Side-chain preferences of a nanobody directed at a DUF3104 protein

A lone tryptophan, set in a strand, is the most distinctive residue of the site considered here on a DUF3104 domain-containing protein from Synechococcales. Around it, strands and loops present a mixture of hydrophobic and charged side chains. All structures and binding effects described below are computed predictions, and none is an experimental finding.

Target sequence: MQSYKADSMPTENLNQGDCVQLLDEENLFQIIGIDTEHEKCWVRQWPLLPKGSPVFEISIQQIASP

Starting nanobody (VHH) sequence: QVQLQESGGGLVQAGGSLRLSCTTSGFIDELSEISWFRQAPGEEREFVGAIVLVVDLTDYADSVEGRFTISRDNAKNTFYLQMNSLKTEDTAVYYCARQDVVERGLREPSDFDVWGQGTQVTVSS

Folding the sequences together gives this model.
Amino acid sequence: MQSYKADSMPTENLNQGDCVQLLDEENLFQIIGIDTEHEKCWVRQWPLLPKGSPVFEISIQQIASP
Amino acid sequence: QVQLQESGGGLVQAGGSLRLSCTTSGFIDELSEISWFRQAPGEEREFVGAIVLVVDLTDYADSVEGRFTISRDNAKNTFYLQMNSLKTEDTAVYYCARQDVVERGLREPSDFDVWGQGTQVTVSS
Repeated sequence: MQSYKADSMPTENLNQGDCVQLLDEENLFQIIGIDTEHEKCWVRQWPLLPKGSPVFEISIQQIASP
Repeated sequence: QVQLQESGGGLVQAGGSLRLSCTTSGFIDELSEISWFRQAPGEEREFVGAIVLVVDLTDYADSVEGRFTISRDNAKNTFYLQMNSLKTEDTAVYYCARQDVVERGLREPSDFDVWGQGTQVTVSS
């Protein structure tokens, strides 16, 4: 059971290397790094694109709940 | 504003090795991707590899995977491209470039806001 807090809390099971879905996105994204203090992470599209998948920053709130 | 300058290019025999340097003038934001591109005559610039600073991740085009390695030396404000097992098809002008990882890029040349002037690598048989 996920813990509840208003609007901004990361999920308990968010880990580097996990593949997650983002809100309003059909593709999966691999978590490369997490900064829980600032509620950010860096992700790349998974599976990798032919030139590799660029890493970009998202707010953890953009990760779809399981 | 950061500036990039490549060096270390030259003539090398196939099977040989060469290390390129990309020296930055000034501070590089950790929210940067520093990438190497190359351009052979009559071709478009093609992605070679990248280092994403905030997560210390390297990533490579399939054509160079296993032969090229990117590293950084923060004390010298320099990024390196170590090129091993060179082939004649690696002959090109090599560029380093920078993009911001805050927004989603596609590793197209237009995604990069800072470019070096390039250094020639020629691989002879």

Numbering is sequential along each chain and follows no antibody scheme. Each trial is compared with the parent, the best design up to that point.

Consider first Leu31Asn+Glu103Lys, which is predicted to help binding. The starting design has no reliably modelled placement on the target, whereas this variant does. Asn31 in CDR1 hydrogen-bonds to target Trp42 and Glu57, as a leucine side chain cannot, and Lys103 in CDR3 grazes target Phe56. Neither swap can be credited alone, and both are carried forward.

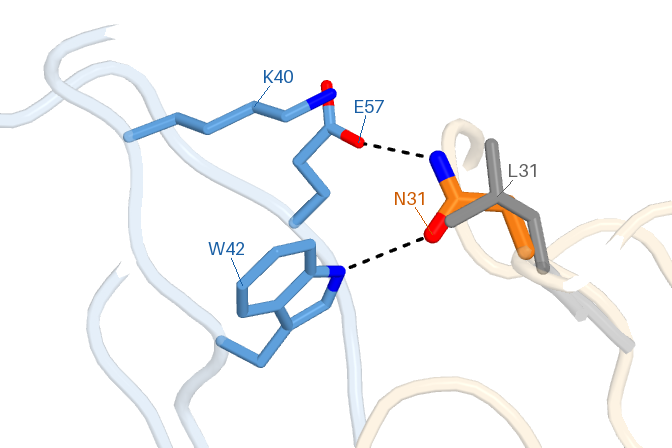
Leu31Asn is shown with target Lys40, Trp42 and Glu57, with the old side chain in gray, the new in orange and target residues in blue. Throughout, dashed lines are the polar contacts of just the one model drawn; the discussion ignores those that don't recur across predictions.

Introducing Gln99Arg raises predicted affinity. The CDR3 glutamine makes no lasting contact, but the longer arginine hydrogen-bonds to the backbone of target Val55. Its reach probably explains the gain, which comes even though binder Asn31 loses its hydrogen bonds. This variant becomes the parent.

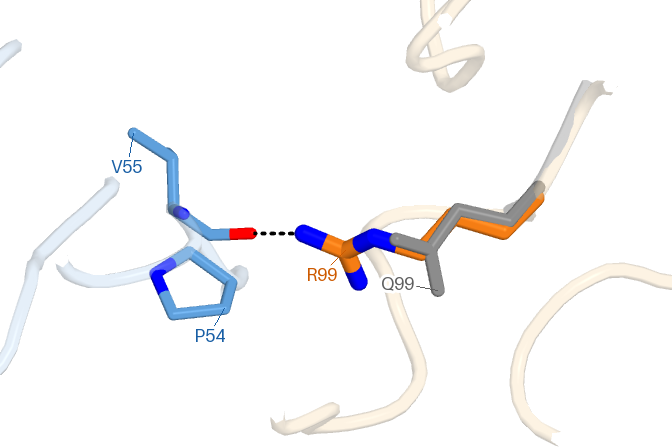
Gln99Arg is shown with target Pro54 and Val55.

Variant Val54Tyr+Val102Asn is modelled as a severely compromised binder. Tyr54 in CDR2 rests against target Trp42 as the valine does, and Asn102 in CDR3 sits more closely against target Glu57. Binder Asn31 also regains its hydrogen bonds, and binder Val101 meets target Val55. These contacts do not explain the loss, and the parent stands.

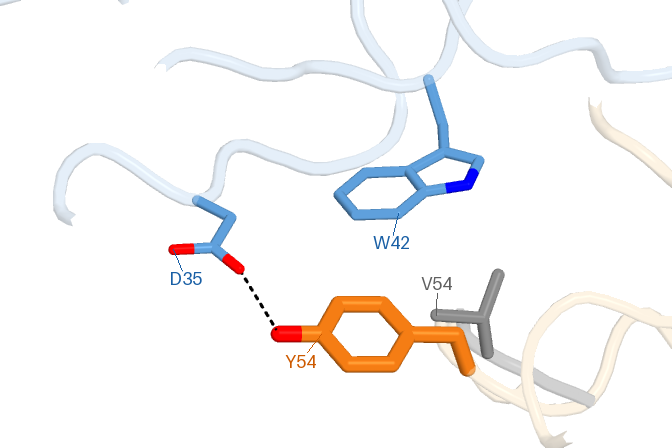
Val54Tyr is shown with target Asp35 and Trp42.

As for Val52His+Val54Trp, it is predicted to bind far worse. Both CDR2 positions keep their partners, His52 against target Val55 and Trp54 against target Trp42, and the hydrogen bonds of binder Asn31 return. Rings may fit poorly where compact valines suffice, although the contacts show no such penalty. Neither swap is kept.

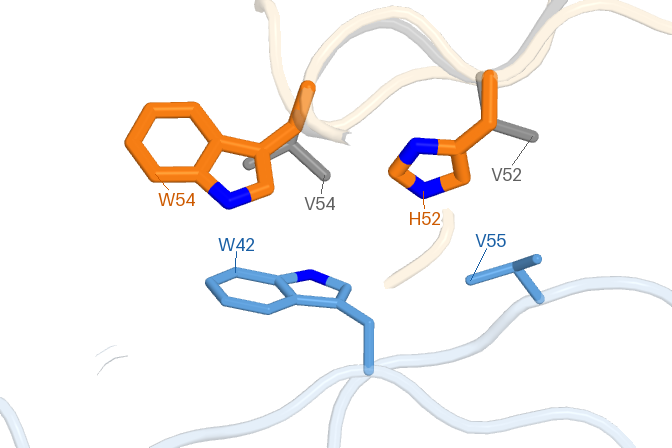
Val52His+Val54Trp is shown with target Trp42 and Val55.

It would seem that Lys103Arg+Gly105Asp leaves computed affinity much lower. In the parent, these CDR3 residues only brush target Phe56 and Pro54, respectively, yet the variant cannot be placed with confidence and is dropped. Such light contacts explain little, though replacing glycine may restrict the shape of the loop.

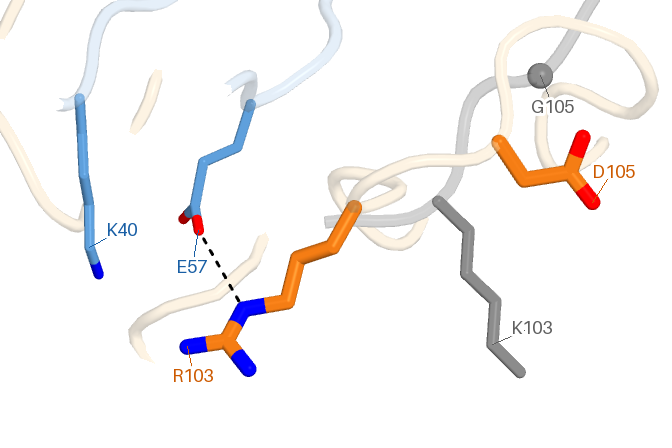
Lys103Arg+Gly105Asp is shown with target Lys40 and Glu57.

Turning to Arg99Glu+Arg107Ser, the prediction is that it hurts binding badly. In the parent's CDR3, Arg99 bonds to the backbone of target Val55, while Arg107 bonds to that of target Lys51 and lies against target Pro54. The variant has no dependable pose and is set aside. Plausibly, glutamate cannot replace arginine as a hydrogen-bond donor, and serine lacks its reach.

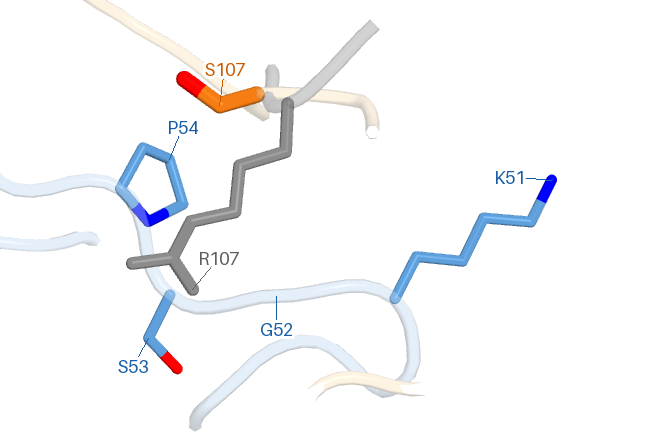
Arg107Ser is shown with target Lys51, Gly52, Ser53 and Pro54.

Introducing Val54Ile+Asp59Thr keeps predicted affinity about the same. Isoleucine, hydrophobic and beta-branched like valine, preserves the packing against target Trp42. Position 59 in CDR2 merely trades glancing contact with target Gly52 and Ser53 for glancing contact with target Arg44. The pair appears tolerated, but the parent is retained.

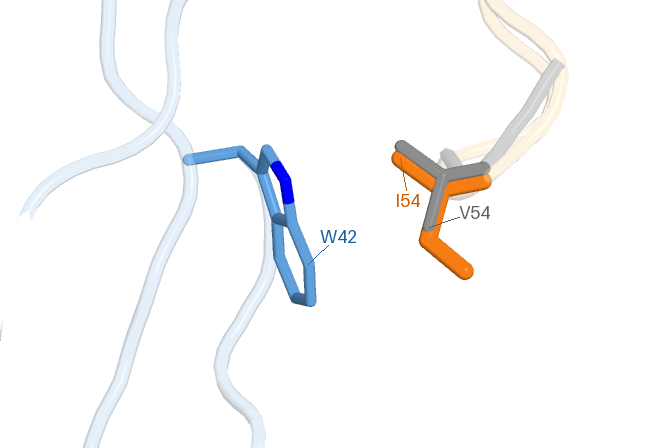
Val54Ile is shown with target Trp42.

Variant Asp59Tyr+Arg99Asp behaves in the predictions as a much poorer binder. It has no well-defined placement and is not kept. In the parent, Asp59 lies at the margin of the interface, whereas Arg99 bonds to the target backbone. An acid at position 99 is therefore again a likely cause, although the tyrosine may contribute.

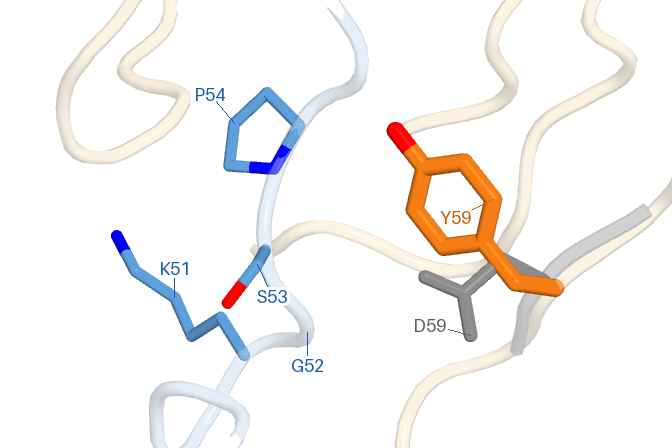
Asp59Tyr, with the variant laid onto the parent's pose, is shown with target Lys51, Gly52, Ser53 and Pro54.

In the case of Val54Ser+Arg107Gly, weaker binding is expected. Ser54 stays against target Trp42 and adds a hydrogen bond to it. Gly107, however, loses the arginine's bond to the backbone of target Lys51 and scarcely reaches target Pro54. The new bond apparently fails to make up for the lost side-chain bulk, and the parent remains.

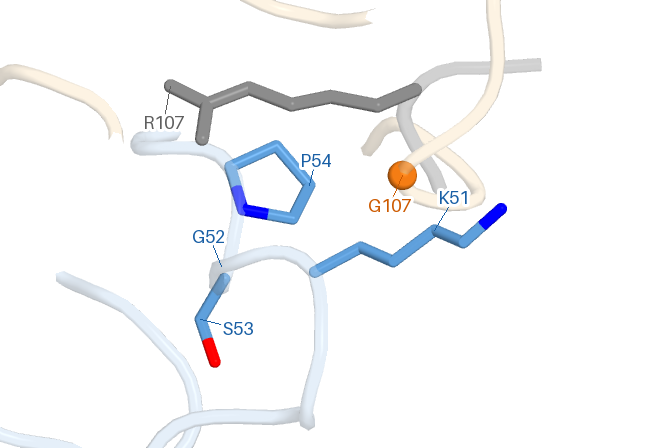
Arg107Gly is shown with target Lys51, Gly52, Ser53 and Pro54.

Leu57Phe+Arg107Tyr appears to leave predicted affinity much higher. Leu57 in CDR2 only skims target Ile32, Arg44 and Val55, whereas phenylalanine settles against the hydrophobic pair, Ile32 and Val55. Tyr107 gives up the bond to target Lys51 but lies along target Gly52, Ser53 and Pro54, where small side chains and a proline plausibly suit a flat ring. The two contributions cannot be separated, and both swaps enter the parent.

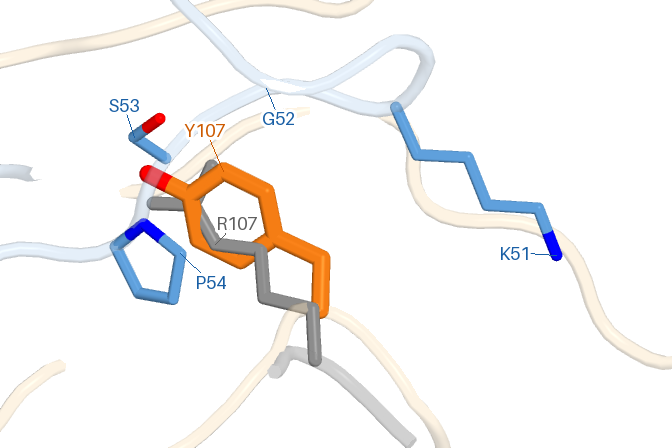
Arg107Tyr is shown with target Lys51, Gly52, Ser53 and Pro54.

Consider next Val54Leu+Phe57Ile, which greatly harms modelled binding. The parent's packing of Val54 against target Trp42, and of Phe57 against target Ile32 and Val55, gives way to an uncertain pose. Both replacements are hydrophobic, which suggests that shape matters at one or both positions. Neither is adopted.

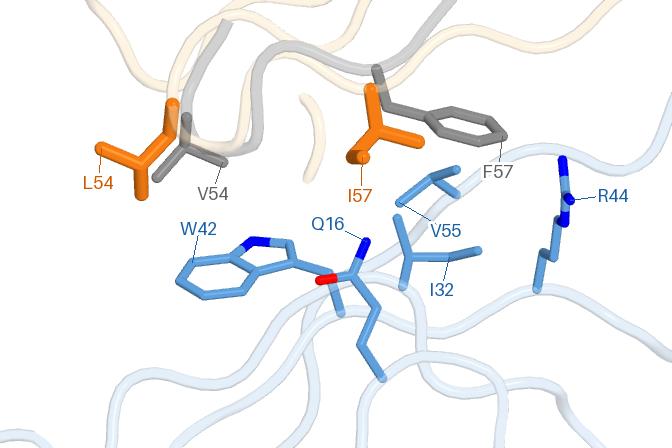
Val54Leu+Phe57Ile is shown with target Ile32, Trp42, Arg44 and Val55.

Introducing Arg104Phe sharply lowers predicted affinity. This CDR3 arginine forms a salt bridge with target Glu25, hydrogen-bonds to target Gln45 and lies against target Phe29 and Phe56. Phenylalanine packs against Glu25 and Phe56 but can make neither polar interaction. Elsewhere, the binder loses the Arg99 hydrogen bond, the backbone pairing of Val101 with target Glu57, and the salt bridge from Glu108 to target Lys51. New contacts from binder Phe47 and Asp59 to the target loop around Gly52 evidently do not compensate. Arg104 seems to anchor CDR3, and it is retained.

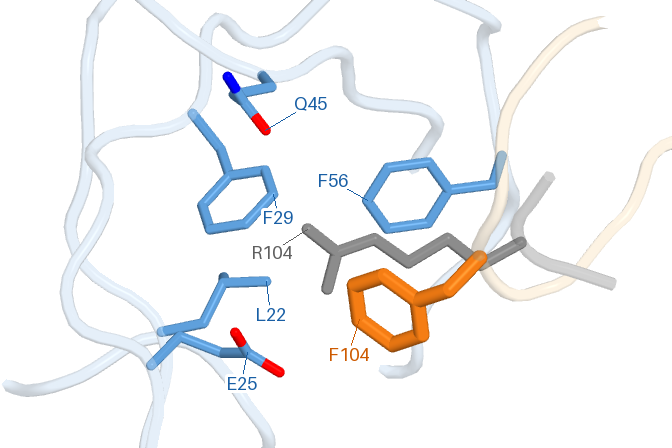
Arg104Phe is shown with target Glu25, Phe29, Gln45 and Phe56.

Variant Gly105Gln+Leu106Asp is computed to be a weaker binder. Both CDR3 positions touch the target only lightly around its Pro54, before and after, so the effect is probably indirect. Binder Arg99 and Val101 lose their bonds to the target backbone and Tyr107 leaves target Ser53, although Val101 gains contact with target Phe56. The parent is unchanged.

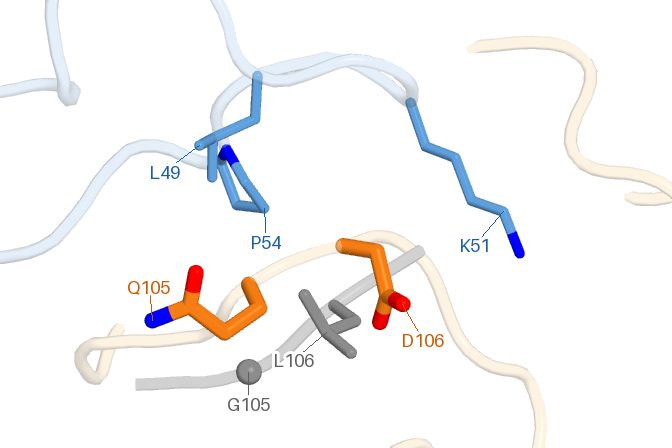
Gly105Gln+Leu106Asp, with the parent laid onto the new pose, is shown with target Leu49, Lys51 and Pro54.

As for Val52Tyr+Glu108Ile, it is expected to bind worse. Tyr52 keeps the valine's contact with target Val55, bonds to its backbone and reaches target Pro54, while binder Phe47 and Asp59 gain contacts nearby. Ile108, however, forfeits the salt bridge with target Lys51, and binder Arg99, Val101 and Arg104 lose hydrogen bonds. These CDR3 losses seem to outweigh the gains, and the pair is dropped.

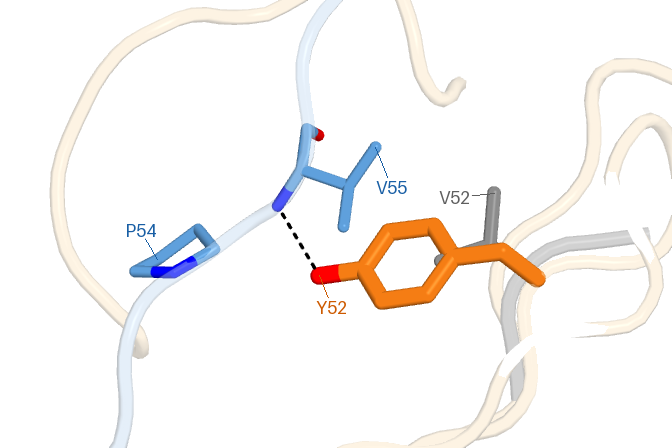
Val52Tyr is shown with target Pro54 and Val55.

It would seem that Glu33Arg+Asp59Glu leaves modelled affinity far lower. Glu33 in CDR1 only grazes target Pro54, whereas Arg33 bonds to the backbone of target Val55. Binder Arg99 loses that bond, so the arginines may compete. Position 59 remains peripheral. Although binder Asn31 recovers its bonds, Tyr107 leaves target Ser53 and Glu108 loses its salt bridge. The parent stands.

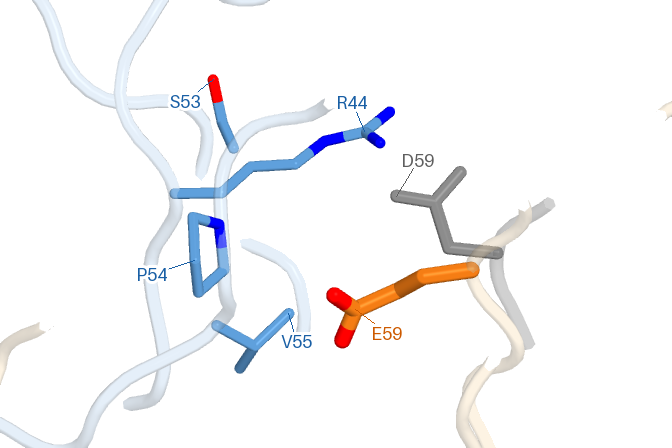
Asp59Glu is shown with target Arg44, Ser53, Pro54 and Val55.

Turning to Phe57Lys+Val102Ser, the prediction is a large loss of binding. Lys57 keeps the phenylalanine's contact with target Ile32 but loses target Val55, and it brings a positive charge near target Arg44. Ser102, like the valine, hardly touches target Glu57. Lost packing and repulsion at binder position 57 are the likelier causes, and neither swap is kept.

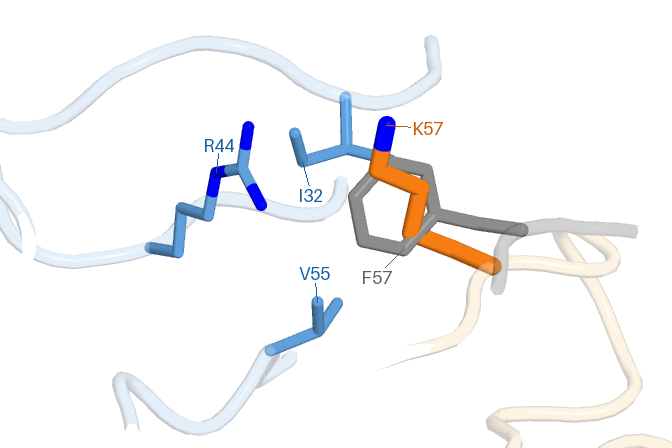
Phe57Lys is shown with target Ile32, Arg44 and Val55.

The best design of the series carries Leu31Asn+Leu57Phe+Gln99Arg+Glu103Lys+Arg107Tyr. It is predicted to bind far better than the start, through a confidently modelled interface.

Final sequence: QVQLQESGGGLVQAGGSLRLSCTTSGFIDENSEISWFRQAPGEEREFVGAIVLVVDFTDYADSVEGRFTISRDNAKNTFYLQMNSLKTEDTAVYYCARRDVVKRGLYEPSDFDVWGQGTQVTVSS

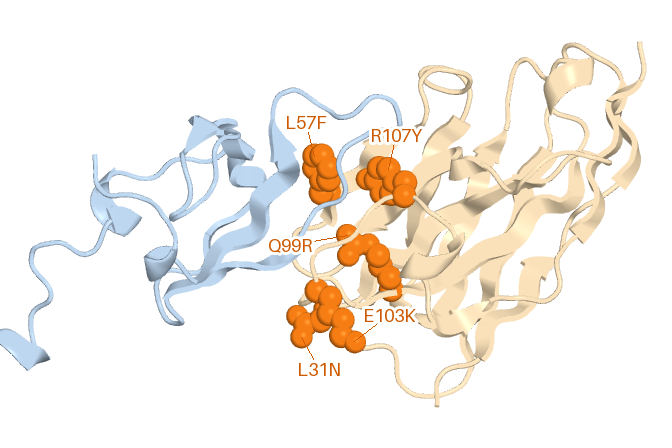
The whole final complex is shown with the target in pale blue, the binder in pale orange and the side chains that differ from the start as orange spheres.

The predictions favor a hydrophobic CDR2, in which binder Val52, Val54, Val55 and Phe57 cover target Ile32, Trp42 and Val55. A compact, beta-branched side chain appears to suit binder position 54, and an aromatic ring position 57. In CDR3 they favor arginine at 99, to reach the backbone of target Val55, and at 104, to engage target Glu25, Phe29, Gln45 and Phe56. Only these two preferences rest on single swaps. The interface is completed by Tyr107 along the target loop from Gly52 to Pro54, acidic Glu108 opposite target Lys51, and the backbone of Val101 paired with that of target Glu57.

The predictions disfavor phenylalanine at binder position 104. With less certainty, because the swaps come in pairs, they also disfavor acids at 99, rings at 52 and 54, positive charge at 33 and 57, very small residues at 107, and replacement of Gly105 or Glu108. Added contacts are a poor guide on their own, particularly when they come at the expense of the polar bonds of CDR3.